Nanobody variants against a fungal stress-response A/B barrel domain protein

Target, a stress-response A/B barrel domain-containing protein from leotiomyceta: MAPITHIVLFKYRSTLPWSTLQDHFTSFRGLQSTCLHPSTGAPYILSLRMGQNNSWEPHSKGMTHGFVLEFASQEHLDYYLLEDPVHAAFSAKARPLIEDSVVVDIQDGVLVGAKPEKPGRRAGGKWPGG

Starting nanobody, numbered sequentially along the chain: QVQLQESGGGLVQAGGSLRLSCAASGSIGDFAVFTWYRQAPGKQREWVATMWPGDVKNYASSVEGRFTLSRDNAKNTVYLQMNSLKPEDTAVYYCNLRTVLGEYWGQGTQVTVSS

Predicted starting complex, target first:
């Protein structure tokens, strides 16, 4: 299966202290080492890229930063979003810093098809080790 | 710089219990994840259990129901209570800590379970 690319754009509040943003970005980068899959105890985020939005085009919709994550499967992305305790703690601490967001999930080359359902509507929406 | 100190290993008869400790020195931050691994002679290192932020715990199937994680946040220490020990639990047990700044390993503590 092709990897899932999880694309996140954030608009951060313009009045945040630099030290607050710096700590947040350090924690975001740290997710790649601290987010572990429950079946293996090993890191499962394949790559993480992040940066300030430097587009001069008038199409940014106010988004200040971009983050691109790669996951090996939909199961790994679903676990990250819904169950991973490190991601949950990170998100709770991050939420007050963010005015707006856009999230897009893609697989390279898949241009048509049914969207994945949120886990918990199907039997087996758990994260067993396997 | 964080250092890990493991303790609590030893020799015990099958059916017995031991409690391992892993103490972290220094600041570990809000997102610290503690993991126990073990390695028996001639075998690959095996994941045993993980303690997540917010006291979320996860166990390998081979130890679930017998091993229990706990922590003392004031001491930055994670404990592994090992009950109903079997000879196949014999291994060097390693504590691993992952933080936003790095990954850290303890020196290992020997657990030997005699039949």
């Amino acid at each position: 299966m092709a990897p899932i690319t999880h694309i996140v754009l954030f608009k951060y509040r313009s009045t945040l202290p630099w030290s607050t943003l710096q700590d947040h970005f350090t924690s975001f980068r740290g997710l790649q080492s601290t987010c572990l899959h429950p079946s293996t105890g090993a890191p499962y985020i394949l790559s993480l890229r992040m940066g300030q939005n430097n587009s001069w085009e008038p199409h940014s919709k106010g988004m200040t930063h971009g983050f691109v994550l790669e996951f090996a499967s939909q199961e790994h992305l679903d676990y990250y979003l819904l169950e991973d305790p490190v991601h949950a703690a990170f998100s709770a601490k991050a939420r007050p810093l963010i005015e707006d967001s856009v999230v897009v999930d893609i697989q390279d080359g898949v241009l048509v098809g049914a969207k994945p359902e949120k886990p918990g509507r199907r039997a087996g929406g758990k994260w067993p080790g396997g | 710089q964080v250092q890990l100190q493991e303790s609590g290993g030893g020799l015990v008869q099958a059916g017995g219990s031991l409690r391992l400790s892993c103490a972290a020195s220094g600041s570990i931050g809000d997102f610290a994840v503690f993991t126990w691994y073990r390695q028996a002679p001639g075998k690959q290192r095996e994941w045993v259990a993980t303690m997540w932020p917010g006291d979320v715990k996860n166990y390998a199937s081979s130890v679930e129901g017998r091993f229990t994680l706990s922590r003392d946040n004031a001491k930055n220490t994670v404990y592994l209570q090992m009950n109903s020990l079997k000879p196949e639990d014999t291994a060097v047990y390693y504590c691993n800590l992952r933080t936003v700044l790095g990954e850290y390993w303890g020196q290992g503590t020997q657990v030997t379970v005699s039949s």

All structures and binding effects described here were computed, not measured.

1. V100S changed a CDR3 valine that lay against target helix residues T26, S27 and G30. The modelled interface improved, and this variant became the working design. Serine kept only the T26 contact, but binder L101 now reached T26 too, and binder F31 touched target K93. The smaller side chain may have let the loops settle against the helices.

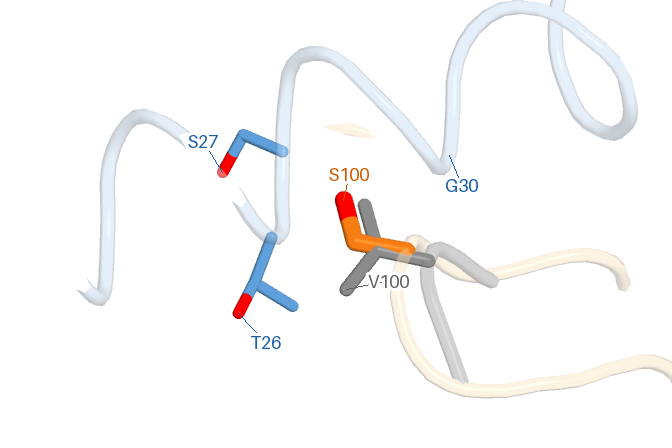
V100S near target T26, S27 and G30, with the old side chain gray, the new one orange and target residues blue. Here and below, any dashes link polar atoms that lie close in one sampled model; a bond that most other predictions lack is treated as absent in the text.

2. R98Q replaced a CDR3 arginine that hydrogen-bonded to the target's S33 backbone and touched T34, L36 and P43. The variant was predicted to bind far more weakly. It had no reliable placement, perhaps because glutamine lacks arginine's reach and charged hydrogen-bonding tip.

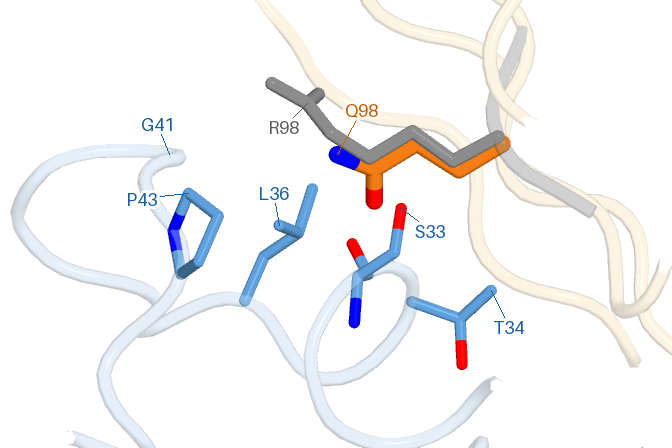
R98Q overlaid on the working design's pose, near target S33, L36 and P43.

3. D30Q neutralized the CDR1 aspartate that formed a salt bridge with target K93. A large predicted loss followed, with the binding mode uncertain. Glutamine can hydrogen-bond to lysine, but that probably could not replace the charge pairing.

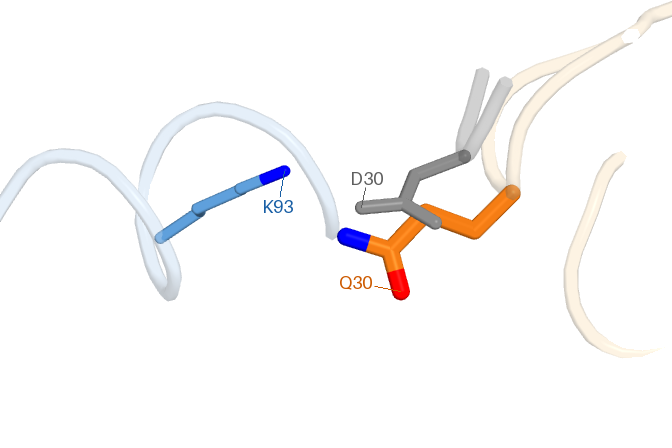
D30Q overlaid on the working design's pose, beside target K93.

4. T99H enlarged a CDR3 residue that only grazed target T34. The modelled interface deteriorated sharply, leaving no trustworthy arrangement. So slight a contact does not explain this, though threonine may have helped shape the loop.

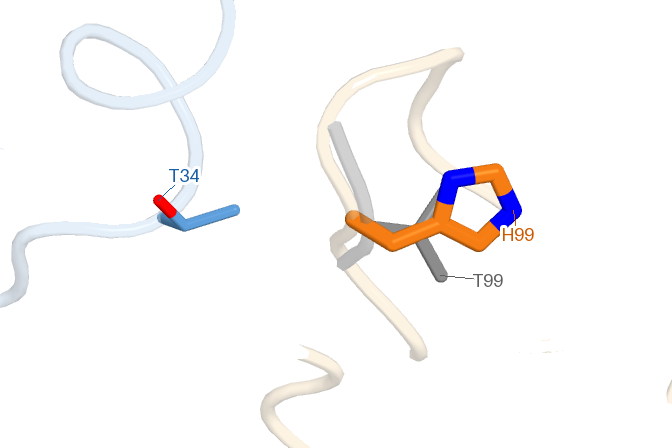
T99H beside target T34.

5. F31W and R98N were combined. CDR1's F31 had rested on target S27, A89, F90 and K93, while binder R98 bonded to the target's S33 backbone. Predicted binding was much worse, and the complex was poorly defined. Tryptophan may have crowded the helices or asparagine fallen short of the backbone, but the effects could not be separated.

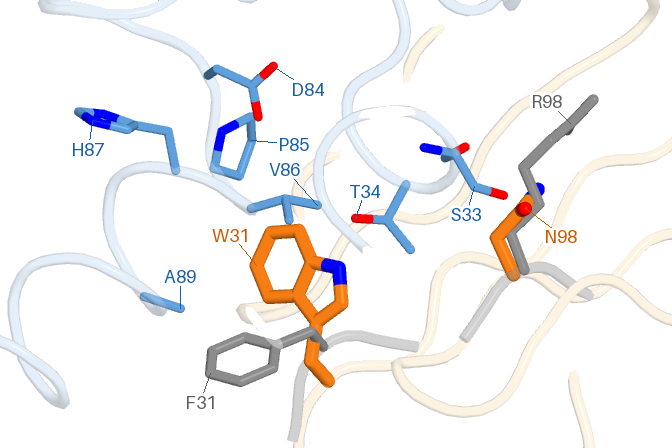
F31W and R98N overlaid on the working design's pose, near target S33, T34, V86 and A89.

6. F31M put a flexible chain in place of that same CDR1 ring, and N58D charged a CDR2 asparagine that touched target P38 and hydrogen-bonded to its backbone. The pair gave a large predicted loss and no dependable pose. Aspartate cannot donate a hydrogen bond to a backbone carbonyl, though methionine could also have been responsible.

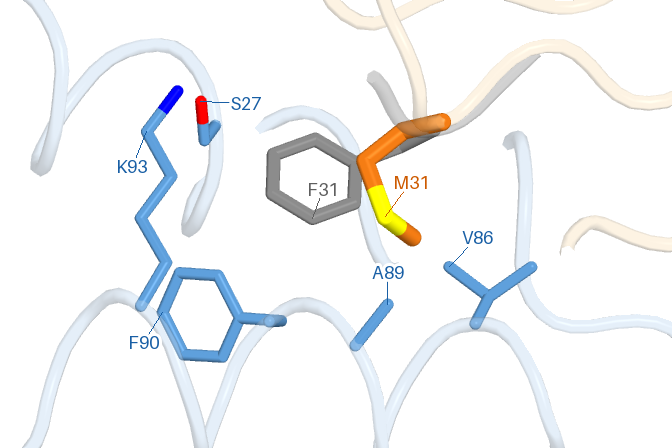
F31M overlaid on the working design's pose, near target S27, A89, F90 and K93.

7. R98W and S100H brought rings into CDR3, replacing the arginine that spanned target S33 to P43 and the serine touching target T26. The variant was predicted to bind far worse and could not be placed with confidence. Losing arginine's hydrogen bond was a plausible cause, as was added bulk.

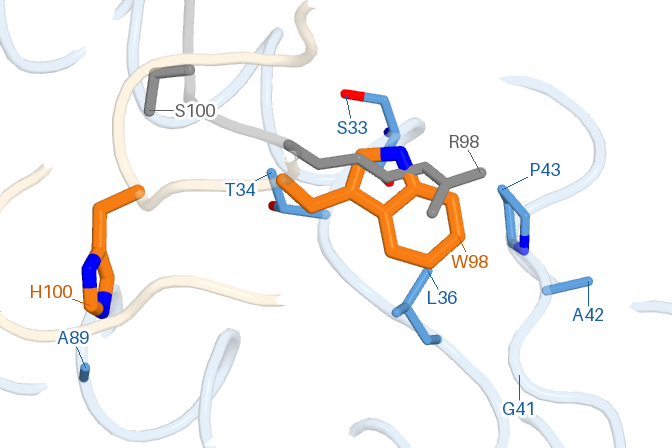
R98W and S100H with target S33, T34, L36 and P43.

8. D30Y and F31S together altered CDR1's salt bridge to target K93 and its ring contact with target S27, A89, F90 and K93. The modelled interface deteriorated greatly, and its geometry became uncertain. Giving up both the charge and the neighboring nonpolar surface probably left this loop little grip.

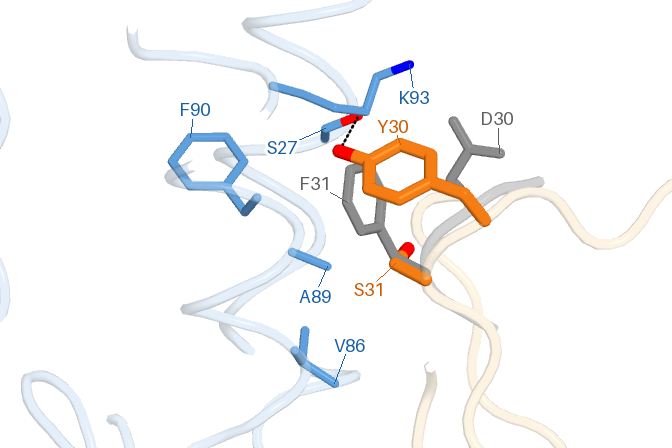
F31S and D30Y near target S27, A89, F90 and K93.

9. T99R and S100T enlarged the CDR3 residues that brushed target T34 and touched target T26, respectively. Binding was predicted to be much weaker, with no reliable pose. Arginine may have been too large, and threonine restored the branching that valine had, but neither edit was tested alone.

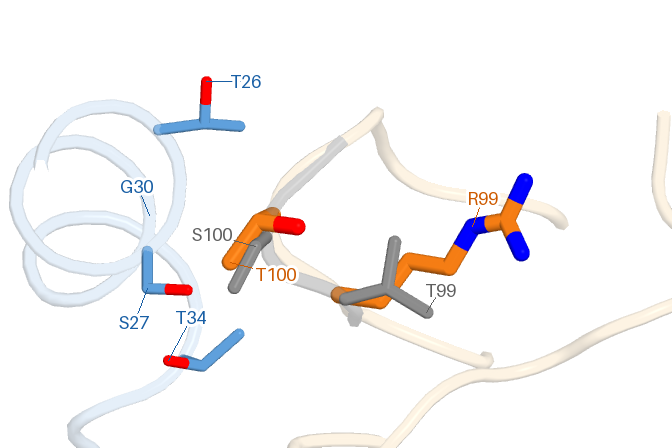
S100T and T99R near target T26, S27, G30 and T34.

10. F31T alone replaced the CDR1 ring lying on target S27, A89, F90 and K93. The result was a large predicted loss and a doubtful placement. Threonine was probably too short and polar to cover the nonpolar A89 and F90 surface.

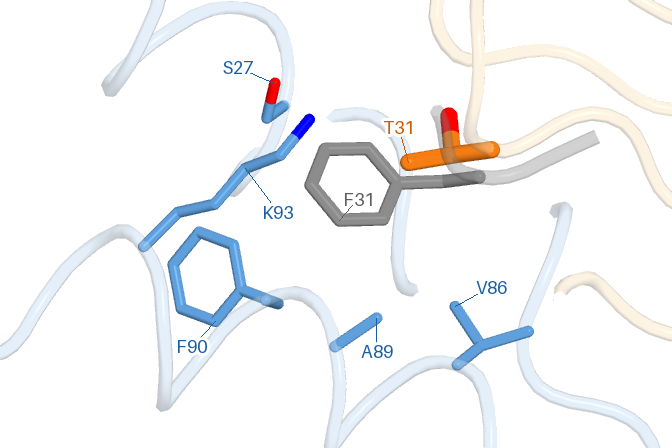
F31T near target S27, A89, F90 and K93.

11. N58W exchanged the CDR2 amide that bonded to the target's P38 backbone for a bulky ring. This variant was predicted to bind far more weakly, and its orientation was unresolved. Tryptophan may not have fitted where a small polar group met the target loop.

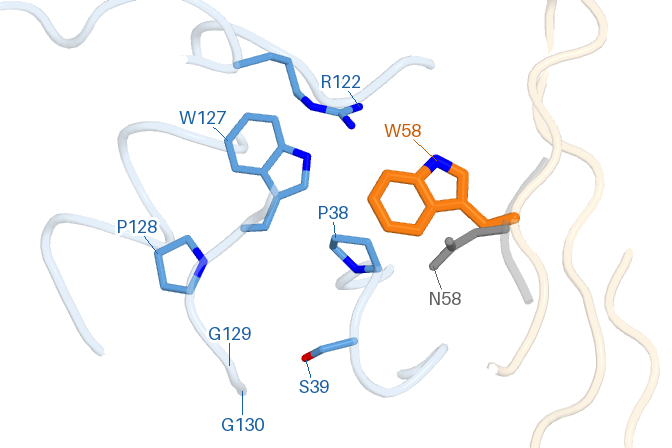
N58W with target P38, S39, R122 and W127.

12. R98V put a short nonpolar side chain where CDR3's arginine had met target S33, T34, L36 and P43. The modelled interface deteriorated severely, with no convincing pose. Valine's side chain cannot hydrogen-bond and probably could not reach the target loop.

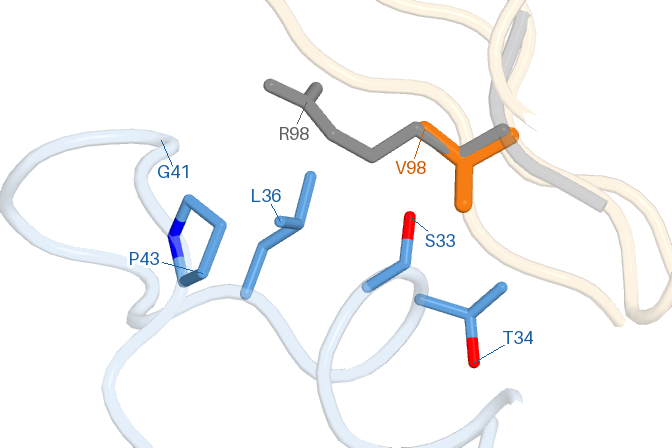
R98V overlaid on the working design's pose, near target S33, L36 and P43.

13. R98T offered a hydroxyl in place of the same arginine and its bond to the target's S33 backbone. Another large predicted loss resulted, again without a settled placement. Together with glutamine and valine, this suggested that the position needed arginine's length and charge, beyond simple polarity.

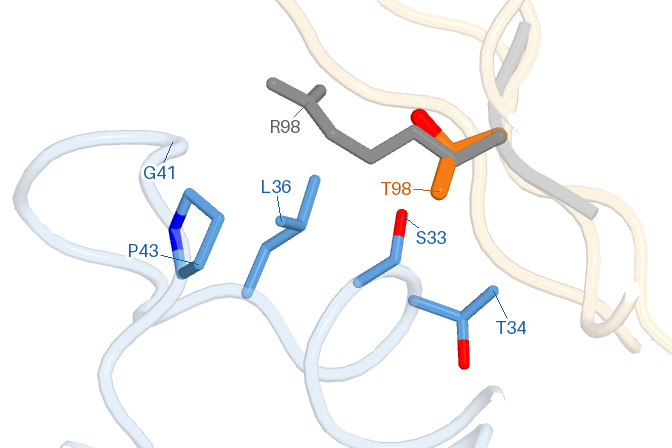
R98T overlaid on the working design's pose, near target S33, L36 and P43.

14. W52Y shrank a CDR2 ring that touched target L36, P38 and P85. The variant was predicted to bind far more tightly and became the working design. Tyrosine retained only the P85 contact, so added contact did not explain the gain. Tryptophan may have been too bulky between the target's loop and helix.

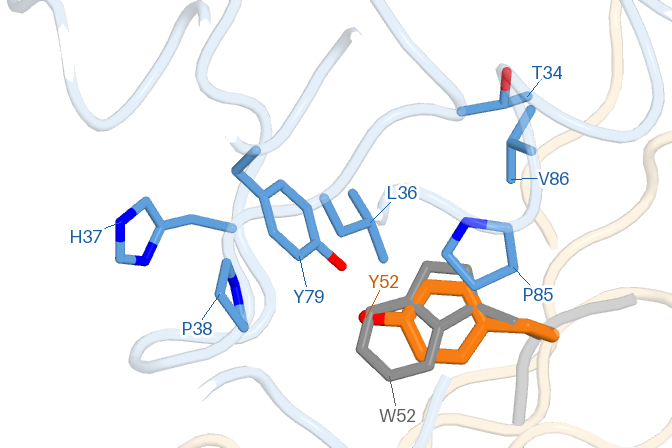
W52Y near target L36, P38, Y79 and P85.

15. F31L and Y52Q replaced the CDR1 ring on target S27, A89, F90 and K93 and the CDR2 ring on target P85. The modelled interface improved, and both edits entered the working design. Leucine touched A89 and F90, and glutamine kept P85. Binder D30 and N58 picked up packing against target K93 and P38, respectively, while framework Y37 lost its hydrogen bond to the target's G41 backbone. Slimmer side chains may have allowed a closer fit, though neither edit could be credited alone.

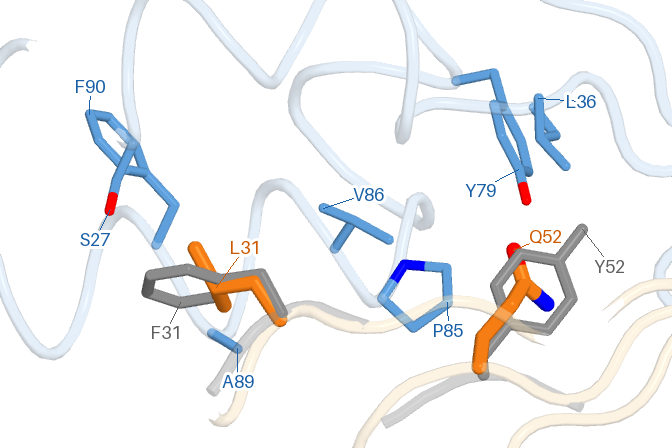
F31L and Y52Q near target P85, V86, A89 and F90.

16. D30Y and V33L changed two CDR1 residues, the aspartate paired with target K93 and the valine against target T34 and L36. Predicted binding was worse. Tyrosine lay against A89 and K93 without a salt bridge, leucine kept valine's partners, and binder L31 gained target S27 and V86. The extra packing apparently did not offset the lost charge, the larger residue at position 33, or both.

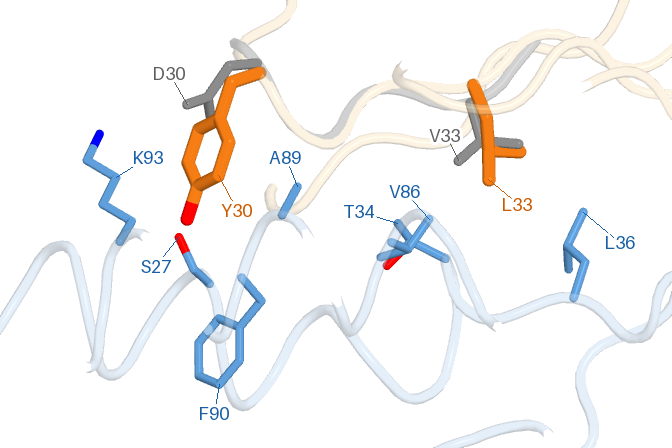
V33L and D30Y near target T34, L36, A89 and K93.

17. V33L alone lengthened the CDR1 valine against target T34 and L36. The variant was predicted to bind far more weakly. Leucine touched the same residues, so the contacts gave no explanation, although a tight space was plausible. The milder loss in variant 16 suggested that D30Y had partly compensated there.

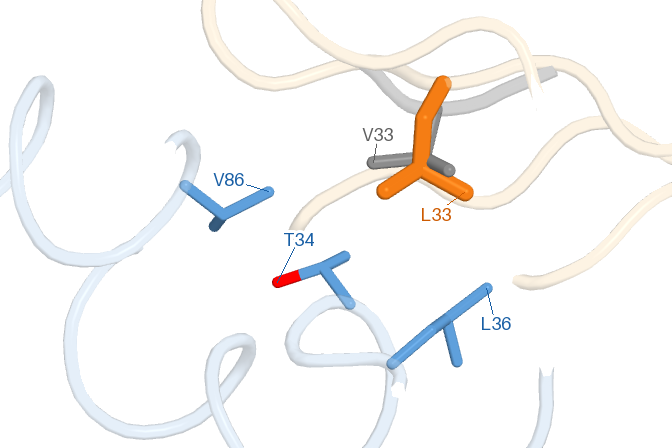
V33L near target T34, L36 and V86.

18. Q52Y and P53I changed adjacent CDR2 residues that touched target P85 and V86, respectively. The modelled interface deteriorated greatly. Tyrosine hydrogen-bonded to the target's L36 backbone and touched P85 and V86, while isoleucine met A89 instead of V86. Binder Y37 regained its bond to target G41, and binder W47 and R98 added contacts, but binder D30 lost its packing on target K93. Since tyrosine had served well earlier, losing proline's loop constraint was the likelier cause, though it was not isolated.

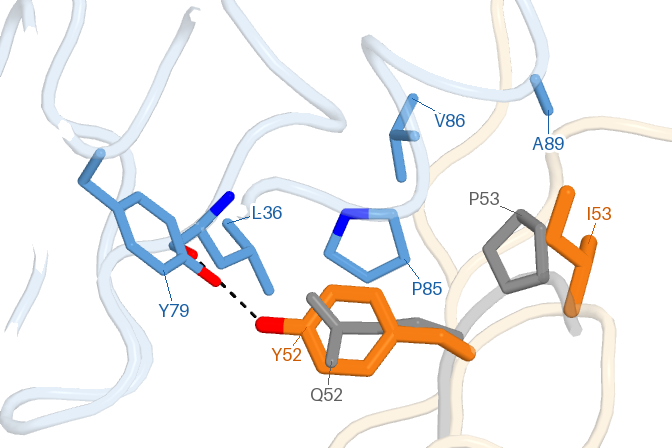
Q52Y and P53I near target L36, P85, V86 and A89.

The best design was variant 15, which carried F31L, W52Q and V100S. It was predicted to bind far better than the starting nanobody, with a confidently modelled interface.

Final sequence: QVQLQESGGGLVQAGGSLRLSCAASGSIGDLAVFTWYRQAPGKQREWVATMQPGDVKNYASSVEGRFTLSRDNAKNTVYLQMNSLKPEDTAVYYCNLRTSLGEYWGQGTQVTVSS

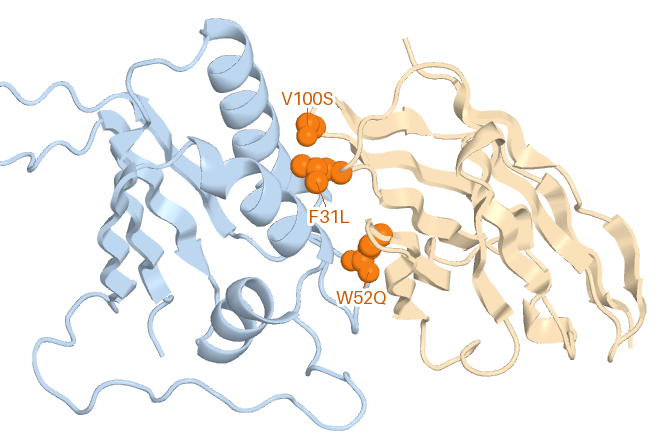
The final complex, with the target pale blue, the binder pale orange and side chains that differ from the start as orange spheres.

The predictions favored keeping two charged binder anchors: R98, reaching the target's S33 backbone and L36, and D30, paired with target K93. Between them, they favored modest nonpolar side chains, with leucine at binder 31 over target A89 and F90, valine at binder 33 against target T34 and L36, and proline at binder 53 on target V86. Binder 52, on target P85, did better as tyrosine than tryptophan, and glutamine suited it alongside L31. Binder 100 favored a small serine beside target T26. Binder N58 and framework W47 held the target loop from P38 to G41, and binder V56 added contact with target P85, though W47 and V56 were never varied.

The changes to avoid, on these predictions, were replacing R98, neutralizing D30 without compensation, putting a short polar residue at binder 31, and adding bulk at binder 33, 58 or 99. Replacing binder P53 or enlarging S100 also looked unfavorable, but only in combined edits. Overall, the modelled target favored compact side chains around intact anchors, and more contacts did not reliably mean better predicted binding.